# Minibinder mutations against a transglycosylase SLT domain protein

The target is a transglycosylase SLT domain-containing protein from Pseudomonadota. Its site is a largely helical surface with exposed aromatic side chains, and the starting 93-residue minibinder met it mainly with β-strands and loops.

Target sequence: MRPAYAQDCWTQAARTYGVDAKLLYVIASRESGLNATAVSRNKDGSFDIGIMQINSRWLPFLRRYGIDKQRLFDRCTNESVGAWILAGNITQYGANWRAVGGYNAHTLEKQRIYARKIYDSYYAERSPIPMKRAKKSSARSRVSKNSL

Starting binder: MSLEELRKFVKSLVGLKKEELVEKLKEFLKENGYELVEEIPPSDLSGSAFSDSPSPNVIMYIFRSKSGKYIAVMVKFDEEGRLVVNIRAFPLI

Predicted starting complex, target first:
């Protein structure tokens, strides 16, 4: 069971930015373990803030629209910003797993690795039983037959 | 104006030249109470460093209503920065 308030924020963010609500939830799970107070320091001196791990480089932009660092610890605000970033990736890359990979990774190789991890979590989340379904072919079928 | 109407309108702008795109956006959104207030290059939008391209092809246009509500329109142009390839619009936070 989940708090109705938290579920409404995911759905609202997804509707507002035209992205998949379950995808946002899965990204948040991977980025912070759904921890609204998470902060992670990066090698370049920036840091990632909140449930969606919003990078501090966004703060100058976000402050112009009333979102400072403290507001990013509000999970619903953070979820909206994360959804907005994902929508920007979709604009740049199309509605595909490359856009997902761009959420956390800079190079194409690392984007594919990140996208693979999100993909696996996305399909595991839909089943209470791990969906390690045997396919008619090799272990390659466990990743995805359609990588696009 | 609904999000559905806005999304349908911006999809109709794919294939337009940048100047025509901006004119049509300003006209449509002005009819709905919004004025263009900012044009933001992709370098200012990258929280994850999506690209290190020196000629970024994504621009965000920010519109503001008199009541202080914002709409963002993100546009991807072709490699030469001339034609609309992809476009999305949504309320800004």
């Amino acid at each position: 069971m989940r708090p109705a308030y938290a579920q409404d924020c995911w759905t609202q963010a997804a509707r507002t930015y035209g992205v998949d609500a379950k995808l946002l939830y899965v990204i948040a799970s991977r980025e912070s373990g759904l921890n609204a107070t998470a902060v992670s320091r990066n090698k370049d001196g920036s840091f990632d803030i909140g449930i969606m791990q919003i990078n501090s480089r966004w703060l100058p932009f976000l402050r112009r629209y009333g979102i400072d660092k403290q507001r990013l610890f509000d999970r619903c605000t953070n979820e909206s910003v994360g959804a907005w970033i994902l929508a920007g990736n979709i604009t740049q890359y199309g509605a595909n797993w490359r856009a997902v990979g761009g959420y956390n990774a800079h190079t194409l190789e690392k984007q594919r690795i990140y996208a693979r991890k999100i993909y696996d979590s996305y399909y595991a989340e839909r089943s209470p039983i791990p969906m390690k379904r045997a396919k008619k072919s090799s272990a390659r079928s466990r990743v995805s037959k359609n990588s696009l | 104006m609904s999000l559905e109407e806005l999304r349908k309108f911006v999809k109709s702008l794919v294939g337009l030249k940048k100047e025509e795109l901006v004119e049509k956006l300003k006209e449509f959104l002005k009819e709905n109470g919004y004025e263009l207030v900012e044009e933001i290059p992709p370098s200012d939008l990258s929280g994850s460093a999506f690209s290190d391209s020196p000629s970024p092809n994504v621009i965000m246009y920010i519109f503001r209503s008199k009541s202080g509500k914002y709409i963002a329109v993100m546009v991807k142009f072709d490699e030469e920065g001339r034609l609309v390839v992809n476009i999305r619009a949504f309320p800004l936070i």

All structures and binding outcomes here came from computed models of the interface, not from measurement. Each step mutated the running best, initially the starting binder, and was compared with it.

## F50E/M74F

F50E/M74F lowered the predicted affinity. The binder's loop residue Phe50 had rested against the target's Trp58, Ile85 and Asn89, whereas glutamate touched only His106. On strand 3, Phe74 kept methionine's contacts with the target's Gly88 and Thr91 and added Trp84. Either mutation could have been responsible, and neither was kept.

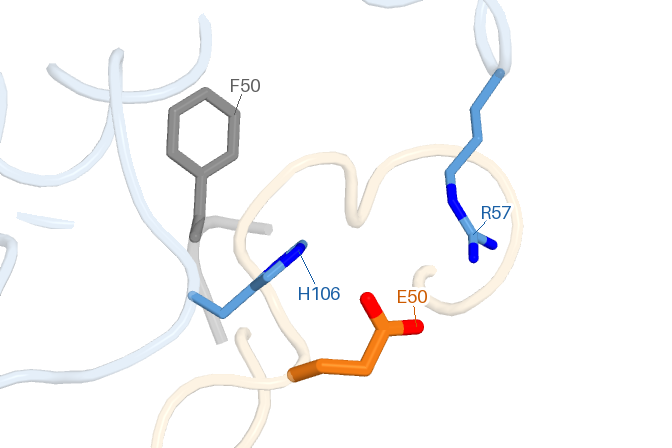
F50E near the target's Arg57 and His106, with the old binder overlaid on the new pose, the old side chain gray, the new one orange and target residues blue. Throughout, dashed lines are the polar contacts of just the one model drawn; the text goes by what most predictions agree on, which may be fewer bonds.

## I40V/F90Q

I40V/F90Q ranked about level with the running best and was not adopted. On strand 1, the shorter Val40 still reached the target's Phe61. On strand 4, Gln90 retained phenylalanine's contact with the target's Tyr17 but lost Trp84, suggesting that a ring here was dispensable.

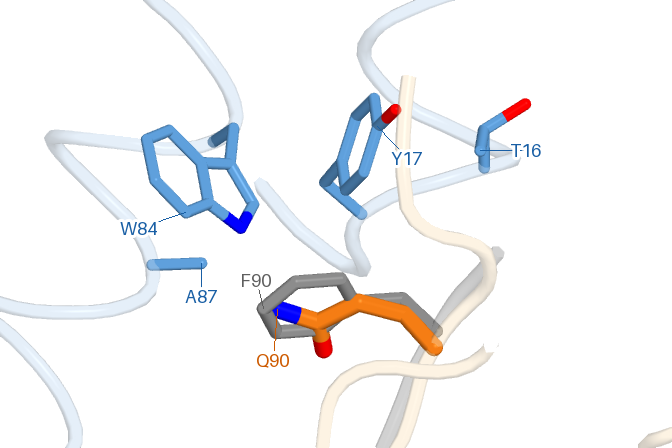
F90Q with the target's Thr16, Tyr17, Trp84 and Ala87.

## L45A/F50Y

The predicted effect of L45A/F50Y was neutral, so the running best stood. The binder's Leu45 had touched the target's Phe61, and Phe50 had touched Trp58, Ile85 and Asn89. Neither new loop residue held a steady contact, and the pose shifted. The contacts do not explain why these losses cost so little.

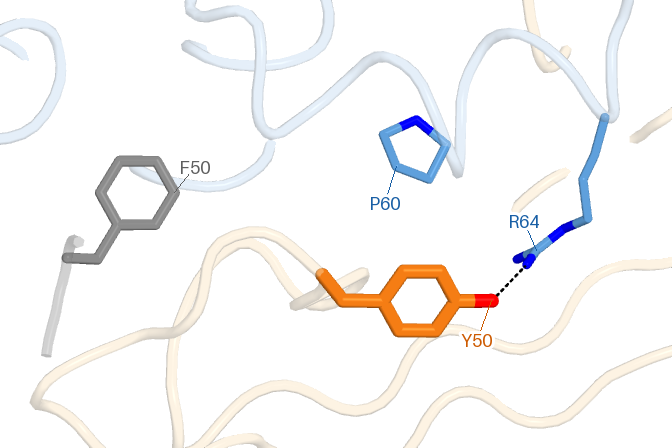
F50Y near the target's Pro60 and Arg64, with the old binder overlaid on the new pose.

## R88A

R88A left the predicted affinity essentially unchanged and was set aside. On strand 4, arginine had hydrogen-bonded to the backbone of the target's Tyr17 and Gly18 and lain against Ile90 and Thr91. Alanine kept only Thr91. A new hydrogen bond from the binder's Ser51 to the target's Tyr93 may have compensated.

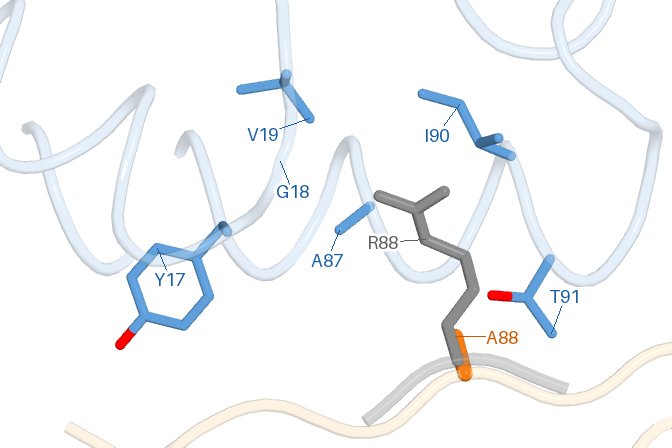
R88A with the target's Tyr17, Gly18, Ile90 and Thr91.

## A49G

A49G ranked much like the running best, which stayed in place. This loop alanine had only grazed the target's His106, and glycine made no lasting contact, so the methyl group probably contributed little.

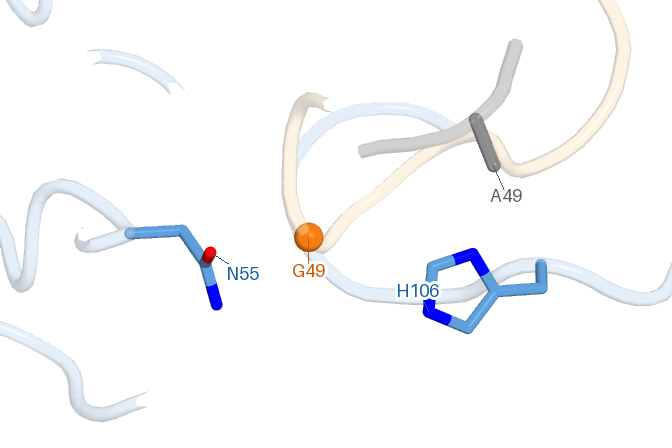
A49G near the target's Asn55 and His106, with the old binder overlaid on the new pose.

## V75H/P91Q

With V75H/P91Q, the predicted affinity was far lower. The binder's Pro91, on strand 4, had sat against the target's Thr16 and made a backbone hydrogen bond to Tyr17; glutamine only brushed both. The binder's neighboring Leu92 and Ile93 lost the target's Trp84 and Val81, respectively.

On strand 3, Val75 had no steady target contact, and histidine hardly reached the target's Thr91. Losing proline's rigidity may have loosened the C-terminus, or histidine may have disturbed the binder's fold. Both mutations were discarded.

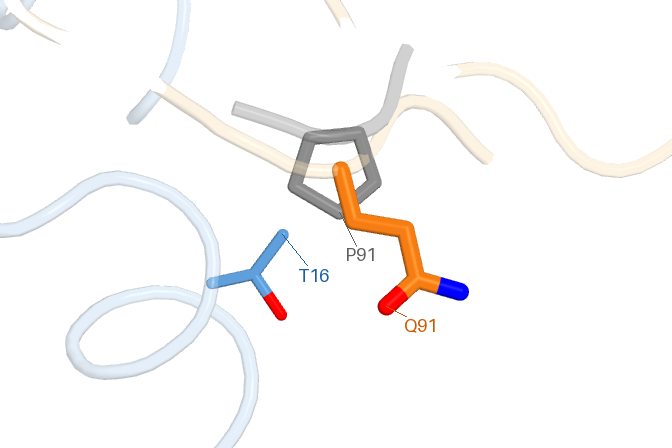
P91Q beside the target's Thr16.

## M74K/N86A

M74K/N86A had a negative predicted effect and was dropped. Lys74 touched the target's Gly88 and Thr91 as methionine had, but brought a charge to that close contact. On strand 4, Ala86 could not replace asparagine's hydrogen bond to the target's Thr91 backbone. Either change was a plausible cause.

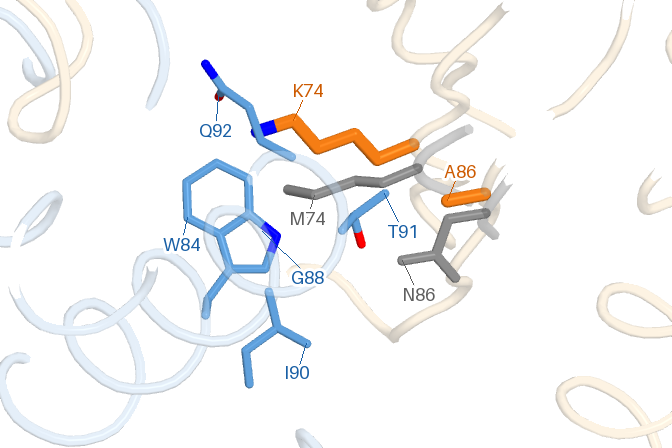
M74K/N86A with the target's Trp84, Gly88, Ile90, Thr91 and Gln92.

## S46Q

S46Q made no appreciable difference to the ranking and was not retained. The loop serine had only skimmed the target's Trp58, and the longer glutamine found no stable partner.

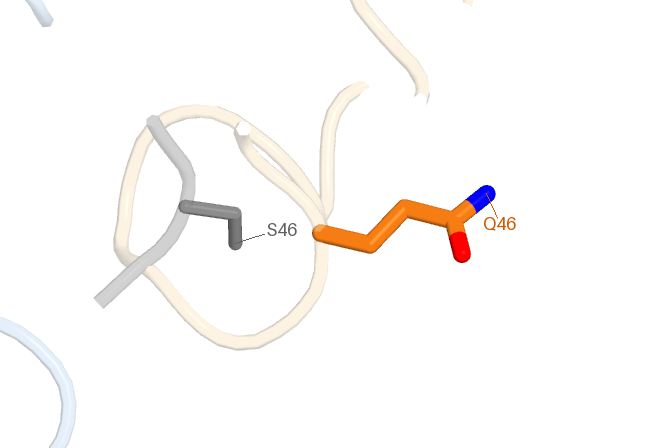
S46Q with the old binder overlaid on the new pose and no target residue close enough to draw.

## M74Y

M74Y ranked lower, so methionine stayed. Both side chains lay against the target's Gly88 and Thr91, and the contacts alone do not explain the drop. Because glycine leaves the helix backbone exposed, a flexible chain may settle there more easily than a rigid ring.

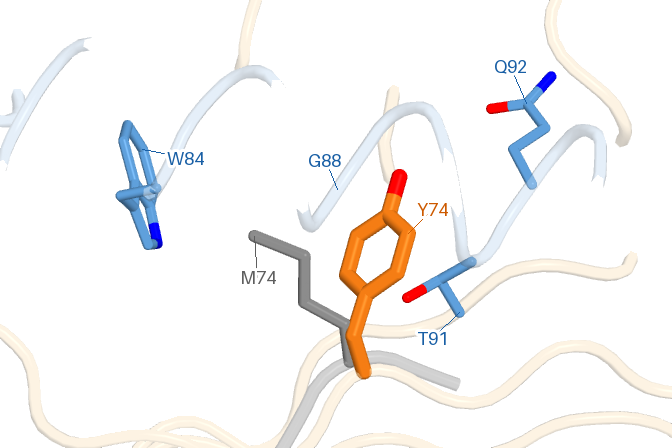
M74Y with the target's Trp84, Gly88, Thr91 and Gln92.

## K76Y

Predicted affinity fell with K76Y, and it was rejected. On strand 3, lysine had both leaned on the target's Gln92 and hydrogen-bonded to its backbone. Tyrosine preserved only the packing. A flexible amine is well suited to reaching an exposed carbonyl at the end of a helix, so the lost bond probably mattered.

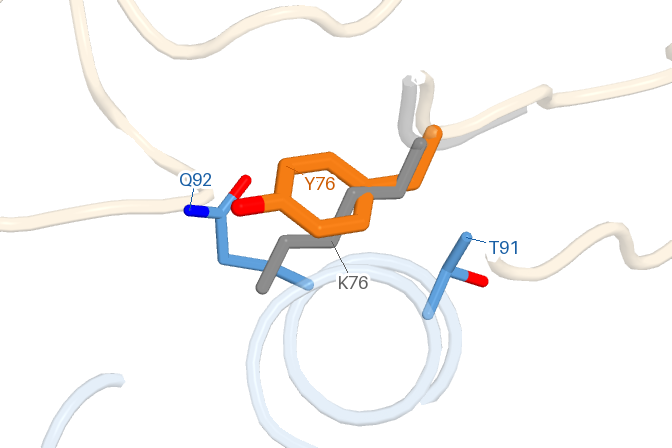
K76Y with the target's Thr91 and Gln92.

## L92M

For L92M, the predicted effect was negligible, and leucine remained. In the C-terminal loop, methionine kept leucine's contacts with the target's Tyr65 and Trp84 and added Phe61. This aromatic patch appeared to accept either nonpolar chain.

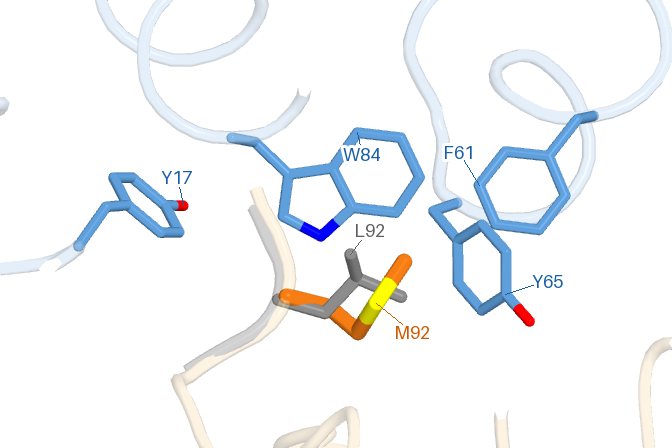
L92M with the target's Tyr17, Phe61, Tyr65 and Trp84.

## P42R

P42R ranked far higher and became the running best. The loop proline had made no steady contact with the target. Arginine lay across the target's Gly88 and hydrogen-bonded to the Ile85 backbone and to Asn89 and Gln92. The binder's Ser46 also gained a contact with the target's Arg57, and its Ile62 with Phe61.

Arginine's long chain and several hydrogen-bond donors can link successive turns of a helix. This probably turned an unused position into an anchor, even without an acidic partner.

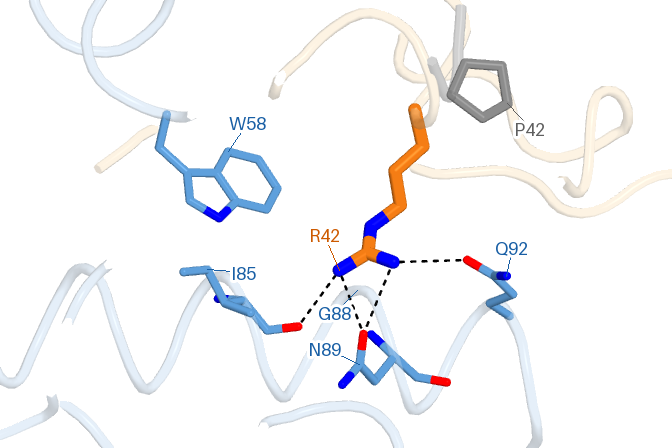
P42R with the target's Trp58, Ile85, Gly88, Asn89 and Gln92.

## S53N/F90S

S53N/F90S gave a higher predicted affinity and was carried forward alongside Arg42. In the loop, Ser53 had lightly touched the target's Gln92, Arg98 and His106, while asparagine grazed only Gln92. On strand 4, Phe90 had contacted the target's Tyr17, Trp84 and Ala87, and serine kept only Tyr17.

The binder's Met74 also lost the target's Gly88, and its Ile93 lost a backbone hydrogen bond to Tyr17. These losses do not explain the gain, and neither mutation can be credited alone.

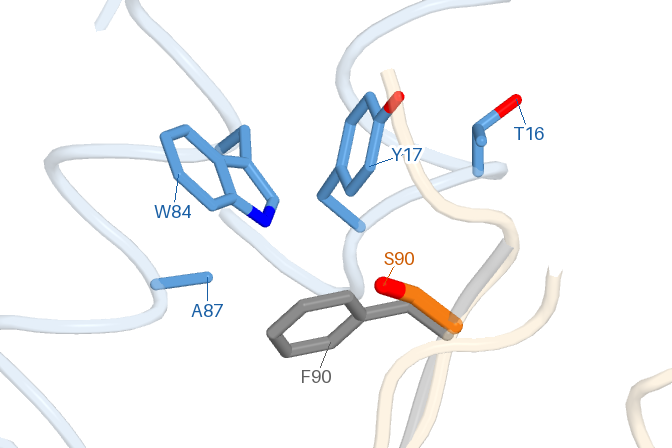
F90S with the target's Thr16, Tyr17, Trp84 and Ala87.

## S48Q/M74F

The predicted effect of S48Q/M74F was negative, leaving the running best unchanged. Neither serine nor glutamine at loop position 48 engaged the target steadily. Phe74 added the target's Trp84 and Gly88 to methionine's Thr91 contact, while the binder's Leu45 lost Trp84. The ring may have competed with that leucine.

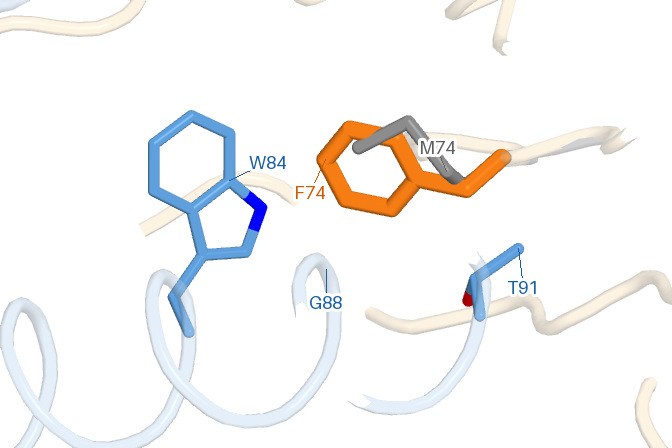
M74F with the target's Trp84, Gly88 and Thr91.

## L45A/I93V

L45A/I93V ranked about the same as the running best and was not kept. In the loop, Leu45 had covered the target's Trp58, Phe61 and Trp84, but alanine reached only Phe61. At the C-terminus, Ile93 had touched the target's Leu62, Ile67, Val81 and Trp84; valine met Tyr17, Ser80 and Val81. The binder's Ala72 and Met74 picked up the target's Trp84, so repacking may have offset the smaller side chains.

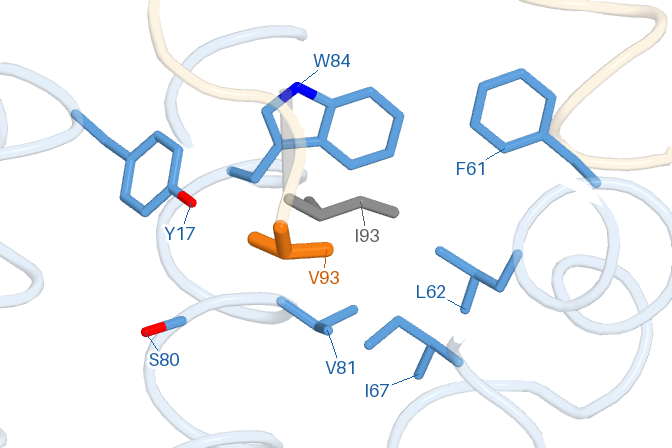
I93V with the target's Tyr17, Leu62, Ile67, Ser80, Val81 and Trp84.

## M74F

On its own, M74F lowered the predicted affinity and was discarded. Phenylalanine again added the target's Trp84 and Gly88 to the Thr91 contact, and the binder's Leu45 again lost Trp84. The ring was therefore enough to cause a drop without S48Q. Since tyrosine had also ranked lower without that exchange, poor accommodation of a ring is the likelier common explanation.

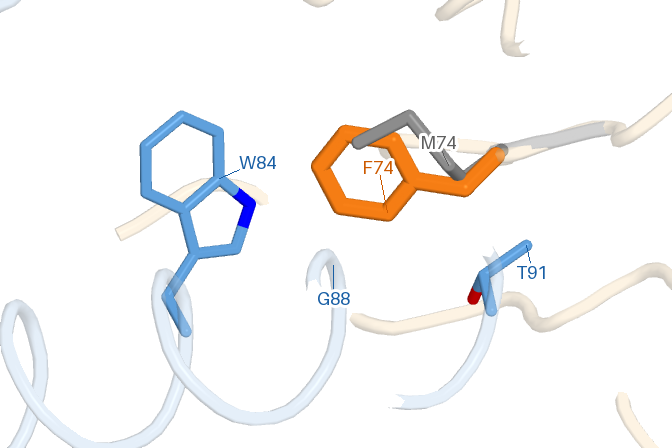
M74F alone, with the target's Trp84, Gly88 and Thr91.

## The resulting design

The best design overall carried P42R/S53N/F90S and ranked far higher than the start, with a confidently predicted interface.

Final binder: MSLEELRKFVKSLVGLKKEELVEKLKEFLKENGYELVEEIPRSDLSGSAFSDNPSPNVIMYIFRSKSGKYIAVMVKFDEEGRLVVNIRASPLI

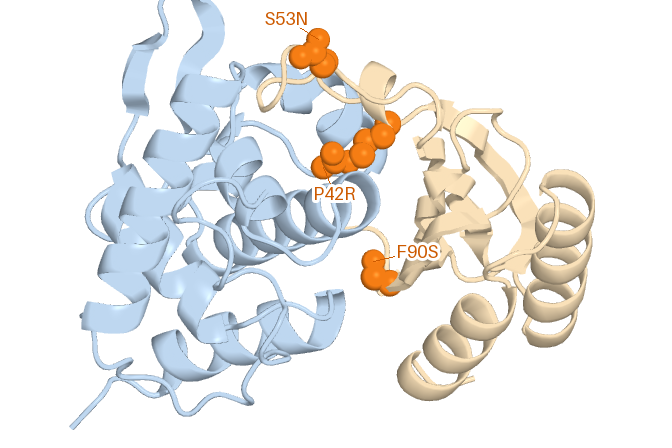
The whole final complex, with the target pale blue, the binder pale orange and the side chains that differ from the start as orange spheres.

## What the predictions favor

The predictions favored hydrogen-bond donors along the target helix from Ile85 to Gln92. The binder's Arg42 gave the largest gain, and Lys76 outranked tyrosine. The binder's Asn86 also bonded to this helix, though its contribution was never isolated. Binder position 74 favored flexible, uncharged methionine: every variant with phenylalanine, tyrosine or lysine there ranked lower, although lysine was tried only with N86A.

The target's Trp58, Phe61, Tyr65 and Trp84 were covered by the binder's Leu45, Phe50, Met60, Ile62, Tyr70, Leu92 and Ile93. Nonpolar side chains suited this patch, with some latitude in size at 45, 92 and 93. The binder's Glu38 formed a salt bridge with the target's Arg64 but went untested.

Binder positions 46, 49 and 88 tolerated the changes tried, and position 90 needed no ring. The predictions argue against aromatic residues at binder positions 74 and 76, and for caution in replacing Val75 or Pro91, whose joint mutation ranked far lower.